# Binder substitutions against an Erythrobacteraceae short chain dehydrogenase-like protein

The target is the short chain dehydrogenase-like proteobacteria domain-containing protein from Erythrobacteraceae.

Target sequence, possibly a single domain: MGEARHVDWECQRDLPQGALNAHTFFVSQMLPIVREAIEDAACLSLTVALPPAGSDHDGWRKSLAGDLARTYAPKRVNIAGGEPGAALDRVLDYLKDAPGVTGHYVQAHD

Starting minibinder sequence: MSYEEAIEKLAKFVEEYIKKFPDDETLYKQKQAEIKGESKEEIEKQLEKAEKFFDEDDFTVKLYKKMLEYLN

Predicted complex (target, then binder):
Amino acid sequence: MGEARHVDWECQRDLPQGALNAHTFFVSQMLPIVREAIEDAACLSLTVALPPAGSDHDGWRKSLAGDLARTYAPKRVNIAGGEPGAALDRVLDYLKDAPGVTGHYVQAHD
Amino acid sequence: MSYEEAIEKLAKFVEEYIKKFPDDETLYKQKQAEIKGESKEEIEKQLEKAEKFFDEDDFTVKLYKKMLEYLN
Repeated sequence: MGEARHVDWECQRDLPQGALNAHTFFVSQMLPIVREAIEDAACLSLTVALPPAGSDHDGWRKSLAGDLARTYAPKRVNIAGGEPGAALDRVLDYLKDAPGVTGHYVQAHD
Repeated sequence: MSYEEAIEKLAKFVEEYIKKFPDDETLYKQKQAEIKGESKEEIEKQLEKAEKFFDEDDFTVKLYKKMLEYLN
């Protein structure tokens, strides 16, 4: 058994265009994998990192972050959005160890 | 006010939120529990970080601010 830890779960592909299509695809194809990672006994906190998206995606991303956090409390679960790079790294570093920060969707900005 | 007294006041603040927004009780209690045991200095650091990403309406930001108010 390893030490309990934080996991950054980074989405490894582009999502389909359009908020409904992206939401549907993520929930059906990726969310089960994310849930397995959260459910690992070693996981205390997990952030899902998603590709950047327009504000029309904010609804489904925020709702999903809340649902995951409620379901898996007292584990912290958040969603970050952004391009790989320094701005996203800052968001991920912040979410890694931020007491009381759970159920949030946080976008990286330069 | 002592740290223990501040924790008690924070619990009352959280209970008022739960009365208004009962569907979020689990999250509010988790957020409160995670602040418990953090020093005033650490909460100050966390508030400064949180304000870069969240506004004054965020519950975690409010929680940090209230705890700092009580510790004054």

All structures and binding effects described here are predicted by computation, and none has been measured.

1. In the starting design, the first parent, Gln30 hydrogen-bonds to the target backbone at Pro74 and Lys75, and Lys31 does so at Gly100 and Thr102. Binder Gln46 touches target Pro99, and binder Lys49 touches target Tyr94. Should you expect Gln30Phe, Lys31Gln, Gln46Arg and Lys49Glu to boost binding? Result: No, a decline is predicted. Phe30 and Gln31 still touch the target but make no backbone hydrogen bonds, and binder Glu34 and Thr60 lose theirs to target Gly100. These losses probably outweigh the new packing.

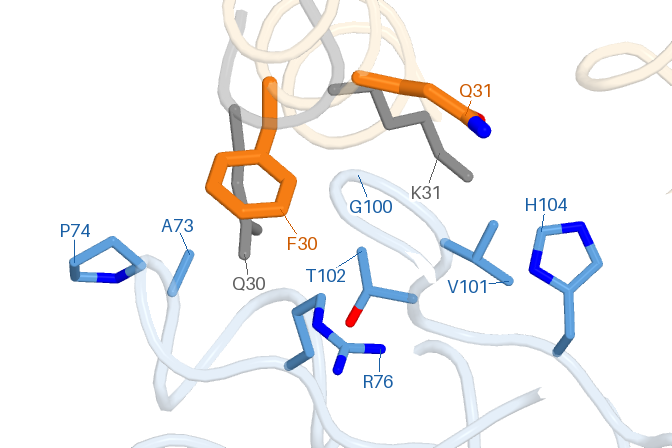
Gln30Phe and Lys31Gln near target Pro74, Gly100 and Thr102, with old side chains gray, new ones orange and target residues blue. The close-ups each come from a single predicted structure, whose polar contacts are dashed; the description keeps to bonds found in a majority of the models.

2. Binder Lys31 bonds to the target backbone, while Lys49, Phe53 and Phe54 gather around target Tyr94, with Phe54 also reaching target Val101, His104 and Val106. Should the combination of Lys31Gly, Lys49Leu, Phe53Tyr and Phe54Val be avoided? Result: Not necessarily; it is predicted to be about neutral, and the parent stays. Leu49 and Tyr53 preserve the packing, but Gly31 only grazes the target and Val54 retains just target His104. The contacts do not explain why these losses cost so little.

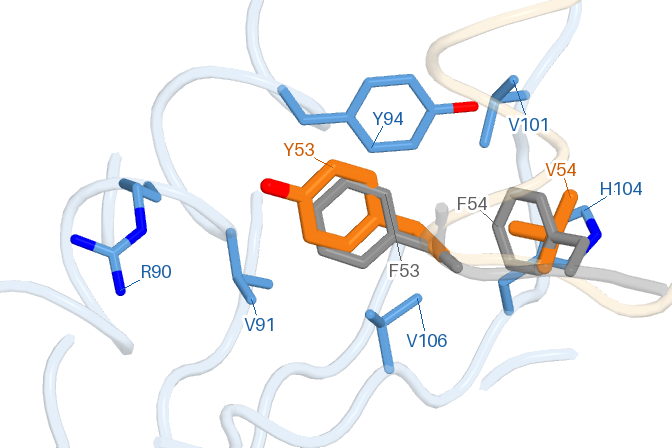
Phe53Tyr and Phe54Val beside target Val91, Tyr94, His104 and Val106.

3. Binder Lys31 hydrogen-bonds to the backbone of target Gly100 and Thr102, while Ile43 has no lasting target contact. How would you characterise the effect of Lys31Ile and Ile43Leu? Result: Favourable: predicted binding improves, and both substitutions enter the parent. Ile31 rests against the same residues without hydrogen bonds, and Leu43 remains off the interface. A compact nonpolar side chain may fit this target loop well, though neither substitution is tested alone.

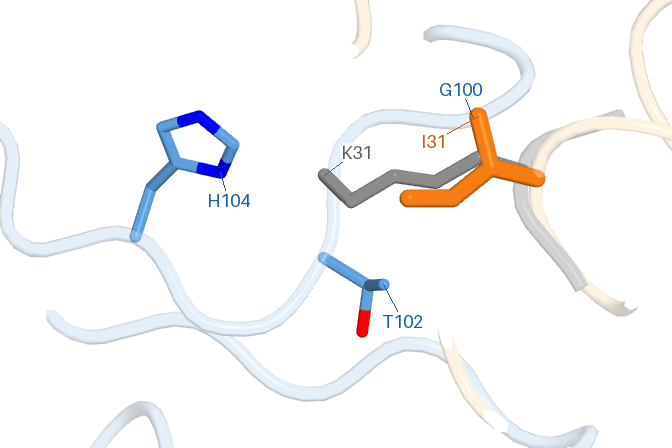
Lys31Ile beside target Gly100, Thr102 and His104.

4. Binder Glu34 forms a salt bridge with target Arg76 and bonds to the backbone of target Gly100. Binder Glu38 grazes target Pro99, and Phe53 and Phe54 cover the patch around target Tyr94. Could Glu34Asp, Glu38Phe, Phe53Ser and Phe54His cost the binder some grip? Result: Yes, the predicted grip loosens greatly. No reliable bound arrangement emerges. Shortening the acid while making two nonpolar positions more polar plausibly weakens separate parts of the interface at once.

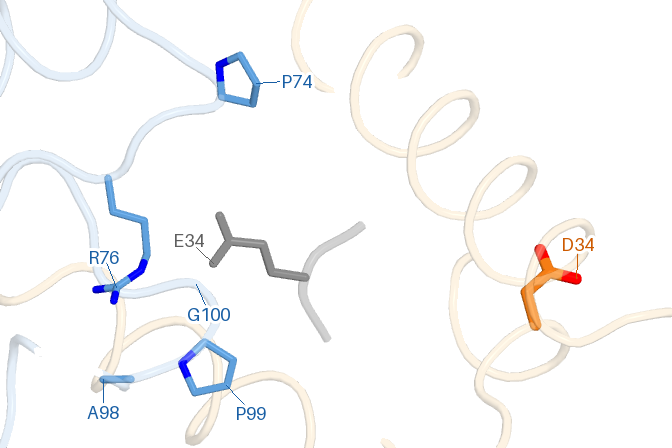
Glu34Asp, overlaid on the parent's pose, near target Arg76, Pro99 and Gly100.

5. Binder Gln30, Thr60 and Tyr64 all hydrogen-bond to the target backbone, the latter two at Gly100 and Pro99, while Phe53 lies against target Val91, Tyr94 and Val106. Should you expect Gln30Lys, Phe53Ile, Thr60Tyr and Tyr64Phe to boost binding? Result: No, expect a steep decline. The binder cannot be placed with confidence. Phe64 lacks the bonding hydroxyl, and Tyr60 may be too bulky for threonine's place.

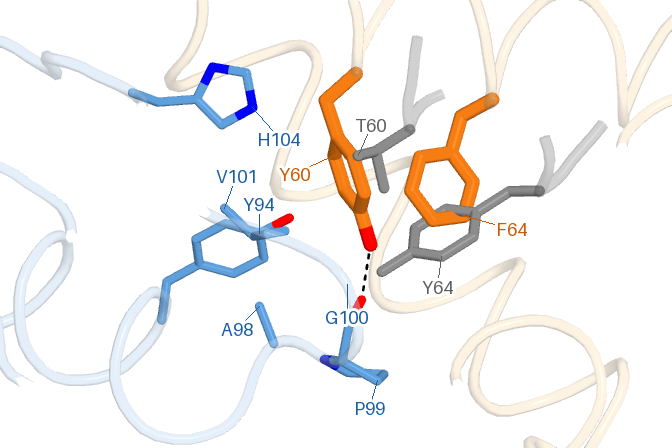
Thr60Tyr and Tyr64Phe near target Pro99, Gly100 and Val101.

6. Binder Leu27 touches target Ala69 and Arg70, Gln30 and Glu34 bond to the target backbone, and Phe54 sits by target Tyr94. Should the combination of Leu27Trp, Gln30Ala, Glu34Gln and Phe54Lys be avoided? Result: Yes, predicted binding drops sharply. The complex is too uncertain to show contacts. Alanine cannot supply glutamine's hydrogen bonds, and lysine brings charge to a largely nonpolar patch, so either may contribute.

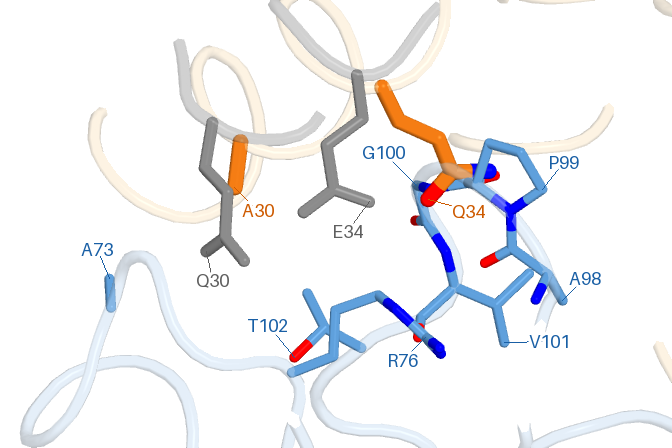
Glu34Gln and Gln30Ala, overlaid on the parent's pose, near target Ala73, Arg76 and Gly100.

7. Binder Thr26 brushes target Ala73, and Glu34 pairs with target Arg76. What is the effect of Thr26Ile and Glu34Gln on binding? Result: Unfavourable: predicted binding suffers. Ile26 makes only glancing contact. Gln34 keeps the packing and the backbone bond to target Gly100, but its neutral amide cannot form a salt bridge. That loss may matter in this setting, although Ile26 could share the responsibility.

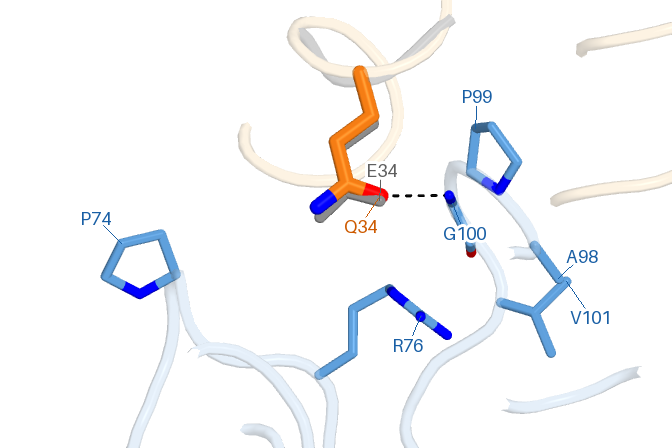
Glu34Gln beside target Arg76, Pro99 and Gly100.

8. Binder Lys49 leans on target Tyr94, and Tyr64 hydrogen-bonds to the backbone of target Pro99. Could Lys49Gln and Tyr64His weaken the binder's grip? Result: Yes, the modelled grip is much looser. Gln49 keeps its contact, but His64 has no stable partner on the target, and binder Gln30, Ile31 and Glu34 each lose contacts. Histidine is probably too short to reach where the tyrosine hydroxyl does.

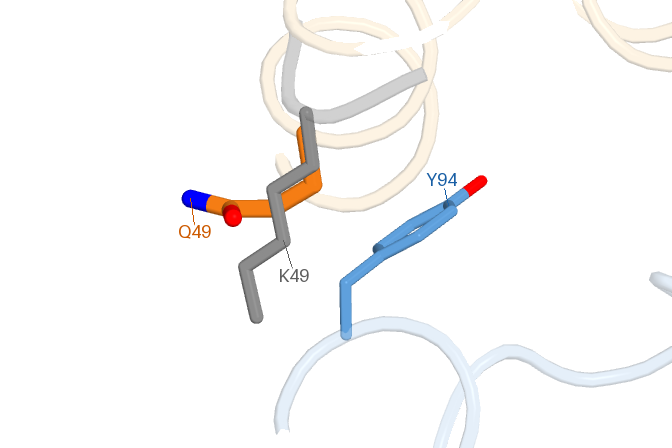
Lys49Gln beside target Tyr94.

9. Binder Ile31 rests on target Gly100 and Thr102, and Asp58 hydrogen-bonds to target His104. Are Ile31Thr and Asp58Arg likely to boost binding? Result: No, a large decline is predicted. Thr31 bonds to the backbone of target Gly100 and Arg58 still bonds to His104, but binder Gln30 loses its bond to target Lys75 and Thr60 loses packing. The larger, oppositely charged Arg58 may shift the binder, though the contacts explain little of so large a decline.

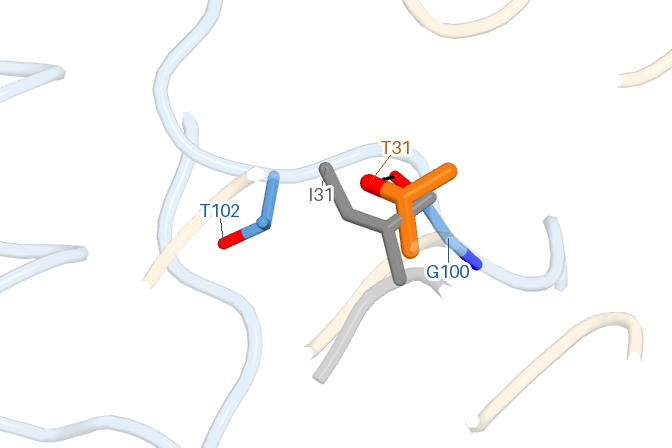
Ile31Thr beside target Gly100 and Thr102.

10. Binder Leu27 touches target Ala69 and Arg70, and Gln30 bonds to the backbone of target Pro74 and Lys75. Should Leu27Ile with Gln30Arg be avoided? Result: Yes, computed binding falls steeply. Ile27 keeps its partners and adds target Thr102. Arg30 keeps the Pro74 bond but sits close to target Arg76, which loses its salt bridge to binder Glu34. Repulsion between the arginines is a likely contributor.

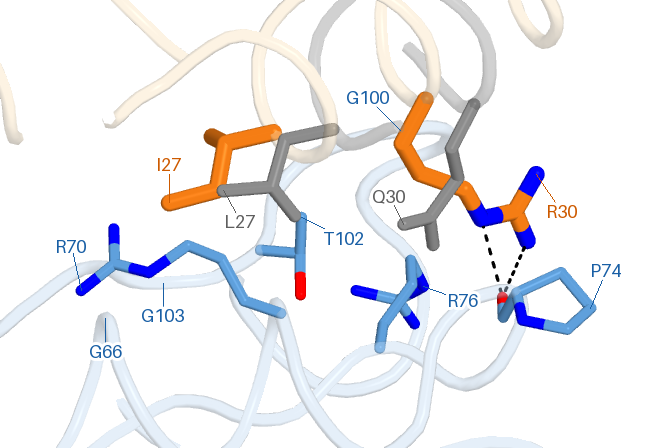
Gln30Arg and Leu27Ile near target Arg70, Pro74, Arg76 and Thr102.

11. Binder Asp24 pairs with target Arg70, Glu38 skims target Pro99, Phe53 meets target Tyr94, and Thr60 bonds to target Gly100. How would you characterise Asp24Glu, Glu38Asp, Phe53Ile and Thr60Glu together? Result: Strongly unfavourable: predicted binding suffers badly. Without a dependable pose, the cause is uncertain. Losing the ring at position 53 and crowding a charged Glu60 against the target backbone are both candidates.

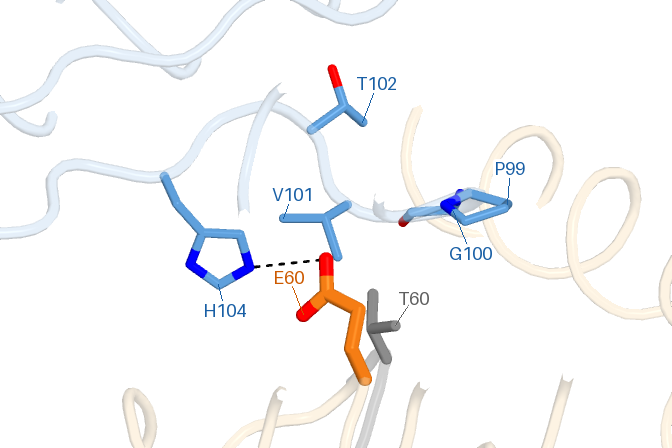
Thr60Glu near target Gly100, Val101 and His104.

12. Binder Gln30 and Glu34 hold the target backbone, Glu34 also pairs with target Arg76, and Lys49 and Phe53 touch target Tyr94. Could Gln30Phe, Glu34Asn, Lys49Glu and Phe53Tyr cost some grip? Result: Yes, the predicted grip is far weaker. No trustworthy binding position is found. Removing both the amide at position 30 and the charge at 34 may strip away too many polar interactions.

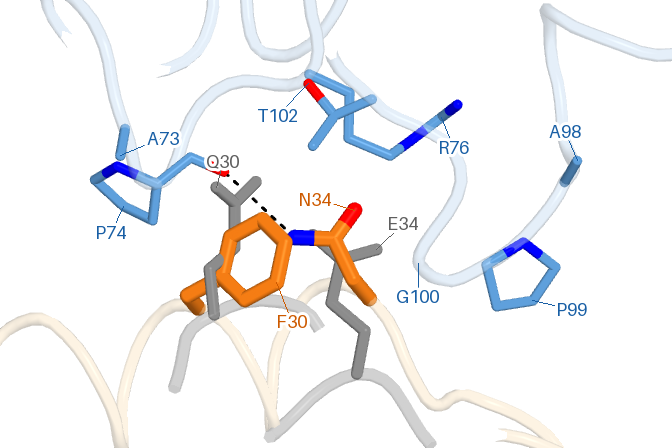
Glu34Asn and Gln30Phe near target Pro74, Arg76 and Gly100.

13. Binder Ile31 lies against target Gly100 and Thr102, and Glu34 bridges to target Arg76. Should you expect Ile31Lys and Glu34Gln to boost binding? Result: No, expect about no change, so the parent stays. The salt bridge disappears, but Lys31 hydrogen-bonds to target His104 and the backbone of Gly100 and Thr102. Binder Gln30 trades its bond to target Pro74 for one to Ala69. The new bonds may offset the missing bridge.

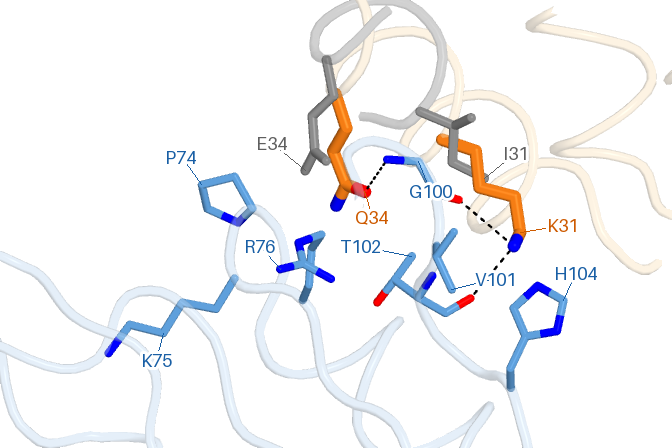
Glu34Gln and Ile31Lys near target Arg76, Gly100, Thr102 and His104.

14. Binder Leu27 sits on target Ala69 and Arg70, and Glu34 pairs with target Arg76. Should Leu27Ile with Glu34Gln be avoided? Result: Yes, predicted binding drops a long way. Both new residues keep their packing, but the salt bridge is gone and binder Ile31 leaves target Thr102. The drop exceeds that in trial 7, which shares Glu34Gln, suggesting that isoleucine, branched close to the backbone, fits this helical position less well than leucine.

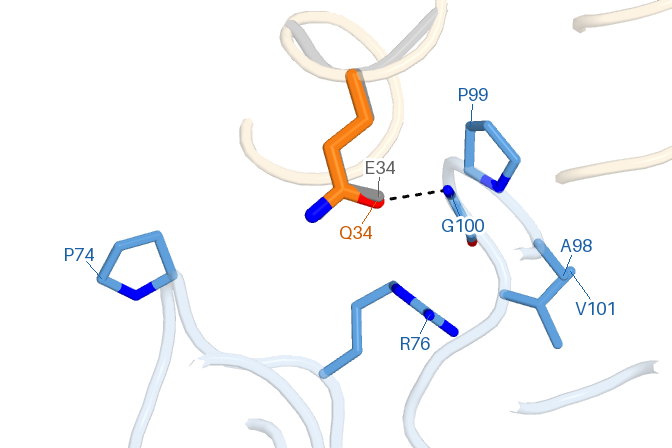
Glu34Gln near target Pro74, Arg76 and Gly100.

15. Binder Leu27, Glu34 and Lys49 contact target Arg70, Arg76 and Tyr94 respectively, and Glu38 just reaches target Pro99. What effect do Leu27Val, Glu34Arg, Glu38Pro and Lys49Gln have? Result: Very unfavourable: modelled binding suffers greatly. The binder's placement is unresolved. Arg34 would face target Arg76, plausibly turning attraction into repulsion, though the other substitutions may add to the damage.

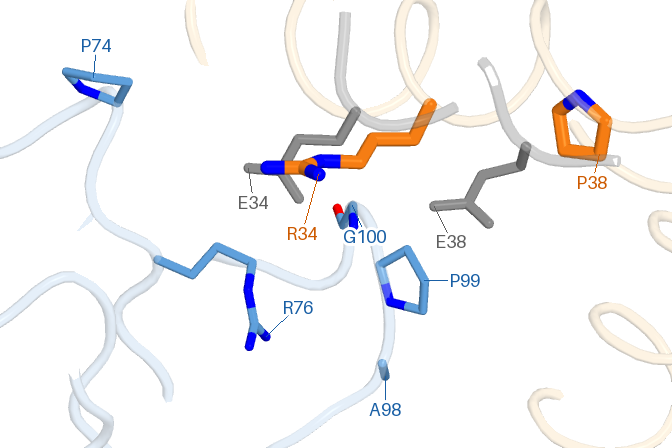
Glu34Arg and Glu38Pro near target Arg76 and Pro99.

16. Binder Gln30 bonds to the backbone of target Pro74 and Lys75, and Gln46 touches target Pro99. Could Gln30Glu and Gln46Ile loosen the grip? Result: Yes, a severe loosening is predicted. No credible pose remains to inspect. Glutamate has glutamine's shape but cannot donate hydrogen bonds to backbone carbonyls, which makes it the likelier cause.

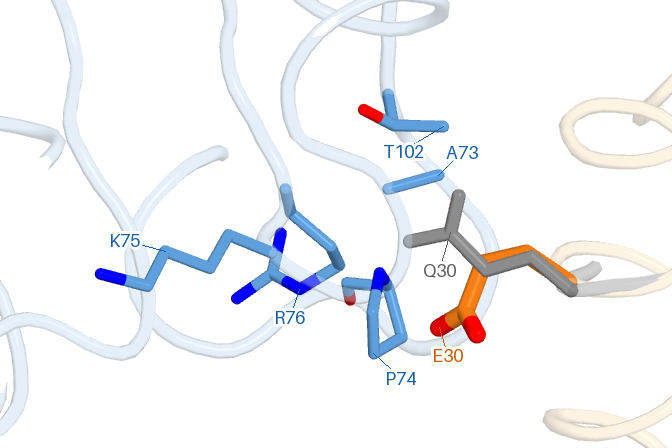
Gln30Glu near target Pro74, Lys75 and Arg76.

17. Binder Leu27 touches target Ala69 and Arg70, while Lys49, Phe54 and, faintly, Ala50 meet target Tyr94. Should you expect Leu27Tyr, Lys49Ile, Ala50Tyr and Phe54Met to boost binding? Result: No, expect a major decline. Ile49 keeps its contact, Tyr27 adds target Thr102 and Tyr50 reaches target Val101, but Met54 retains only target His104. Binder Gln30, Ile31 and Glu34 all lose contacts, so the added rings may push their helix out of place.

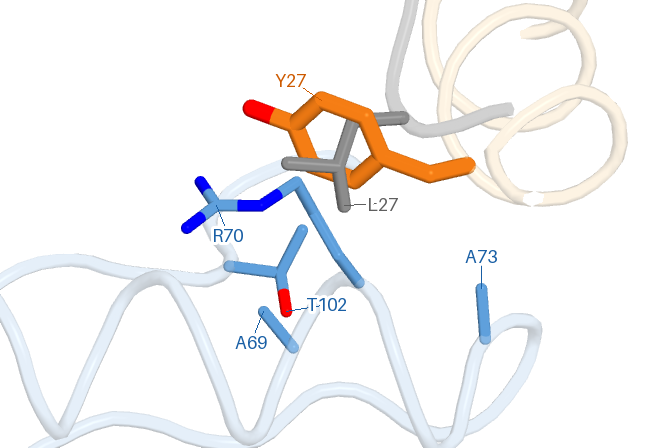
Leu27Tyr near target Ala69, Arg70 and Thr102.

18. Binder Gln46 touches target Pro99, and Phe53 covers target Val91, Tyr94 and Val106. Should Gln46Leu with Phe53Tyr be avoided? Result: Not necessarily; predicted binding is about the same, and the parent is kept. Both new residues keep the same partners. Tyrosine preserves the aromatic ring, which is probably what this patch needs.

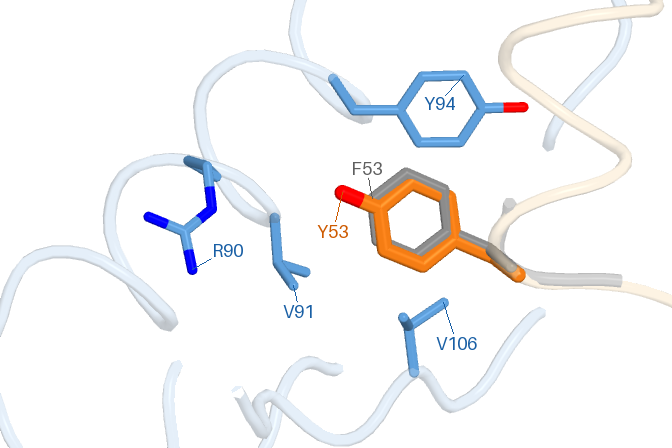
Phe53Tyr beside target Val91, Tyr94 and Val106.

19. Binder Asp24 pairs with target Arg70, Gln46 and, marginally, Glu38 touch target Pro99, and Phe53 covers the patch around target Tyr94. How would you characterise Asp24Glu, Glu38Leu, Gln46Glu and Phe53Tyr? Result: Favourable: predicted binding improves, and all four are carried forward. Glu24, Glu46 and Tyr53 preserve their contacts, and Leu38 now packs against target Pro99, although binder Gln30 loses its bond to target Lys75 and Ile31 leaves target Thr102. Leucine covering the nonpolar proline ring is a plausible gain, but no trial isolates it.

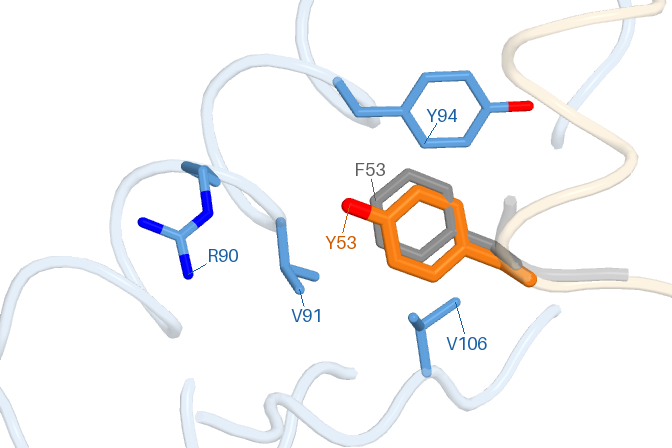
Phe53Tyr near target Arg90, Val91, Tyr94 and Val106.

The best design by prediction comes from trial 19 and differs from the start by Asp24Glu, Lys31Ile, Glu38Leu, Ile43Leu, Gln46Glu and Phe53Tyr. Its interface is modelled with confidence.

Final sequence: MSYEEAIEKLAKFVEEYIKKFPDEETLYKQIQAEIKGLSKEELEKELEKAEKYFDEDDFTVKLYKKMLEYLN

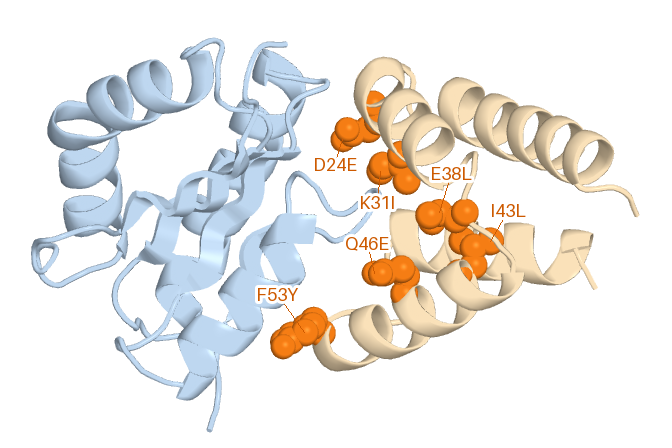
The final complex, with the target pale blue, the binder pale orange and side chains that differ from the start as orange spheres.

Against this target, the predictions favor side chains that hydrogen-bond to exposed backbone: binder Gln30 to target Pro74, Glu34 and Thr60 to target Gly100, and Tyr64 to target Pro99. They also favor acids at binder positions 24 and 34, opposite target Arg70 and Arg76, and keeping Asp58 beside target His104. Glutamine at 34 breaks even only alongside Lys31.

For packing, the predictions favor binder Leu27 against target Ala69 and Arg70, and phenylalanine or tyrosine at 53 against target Val91, Tyr94 and Val106. Binder Phe54 extends that cover, although valine is tolerated in one combination. Nonpolar Ile31 and Leu38 each belong to an improved design, while binder positions 46 and 49 accept some variety.

The predictions argue against positive charge near target Arg76, loss of the ring at binder position 53, and replacement of binder Leu27, Gln30, Thr60 or Tyr64. Every variant with one of these changes fares worse, though each carries other substitutions too, so the individual costs remain inferences.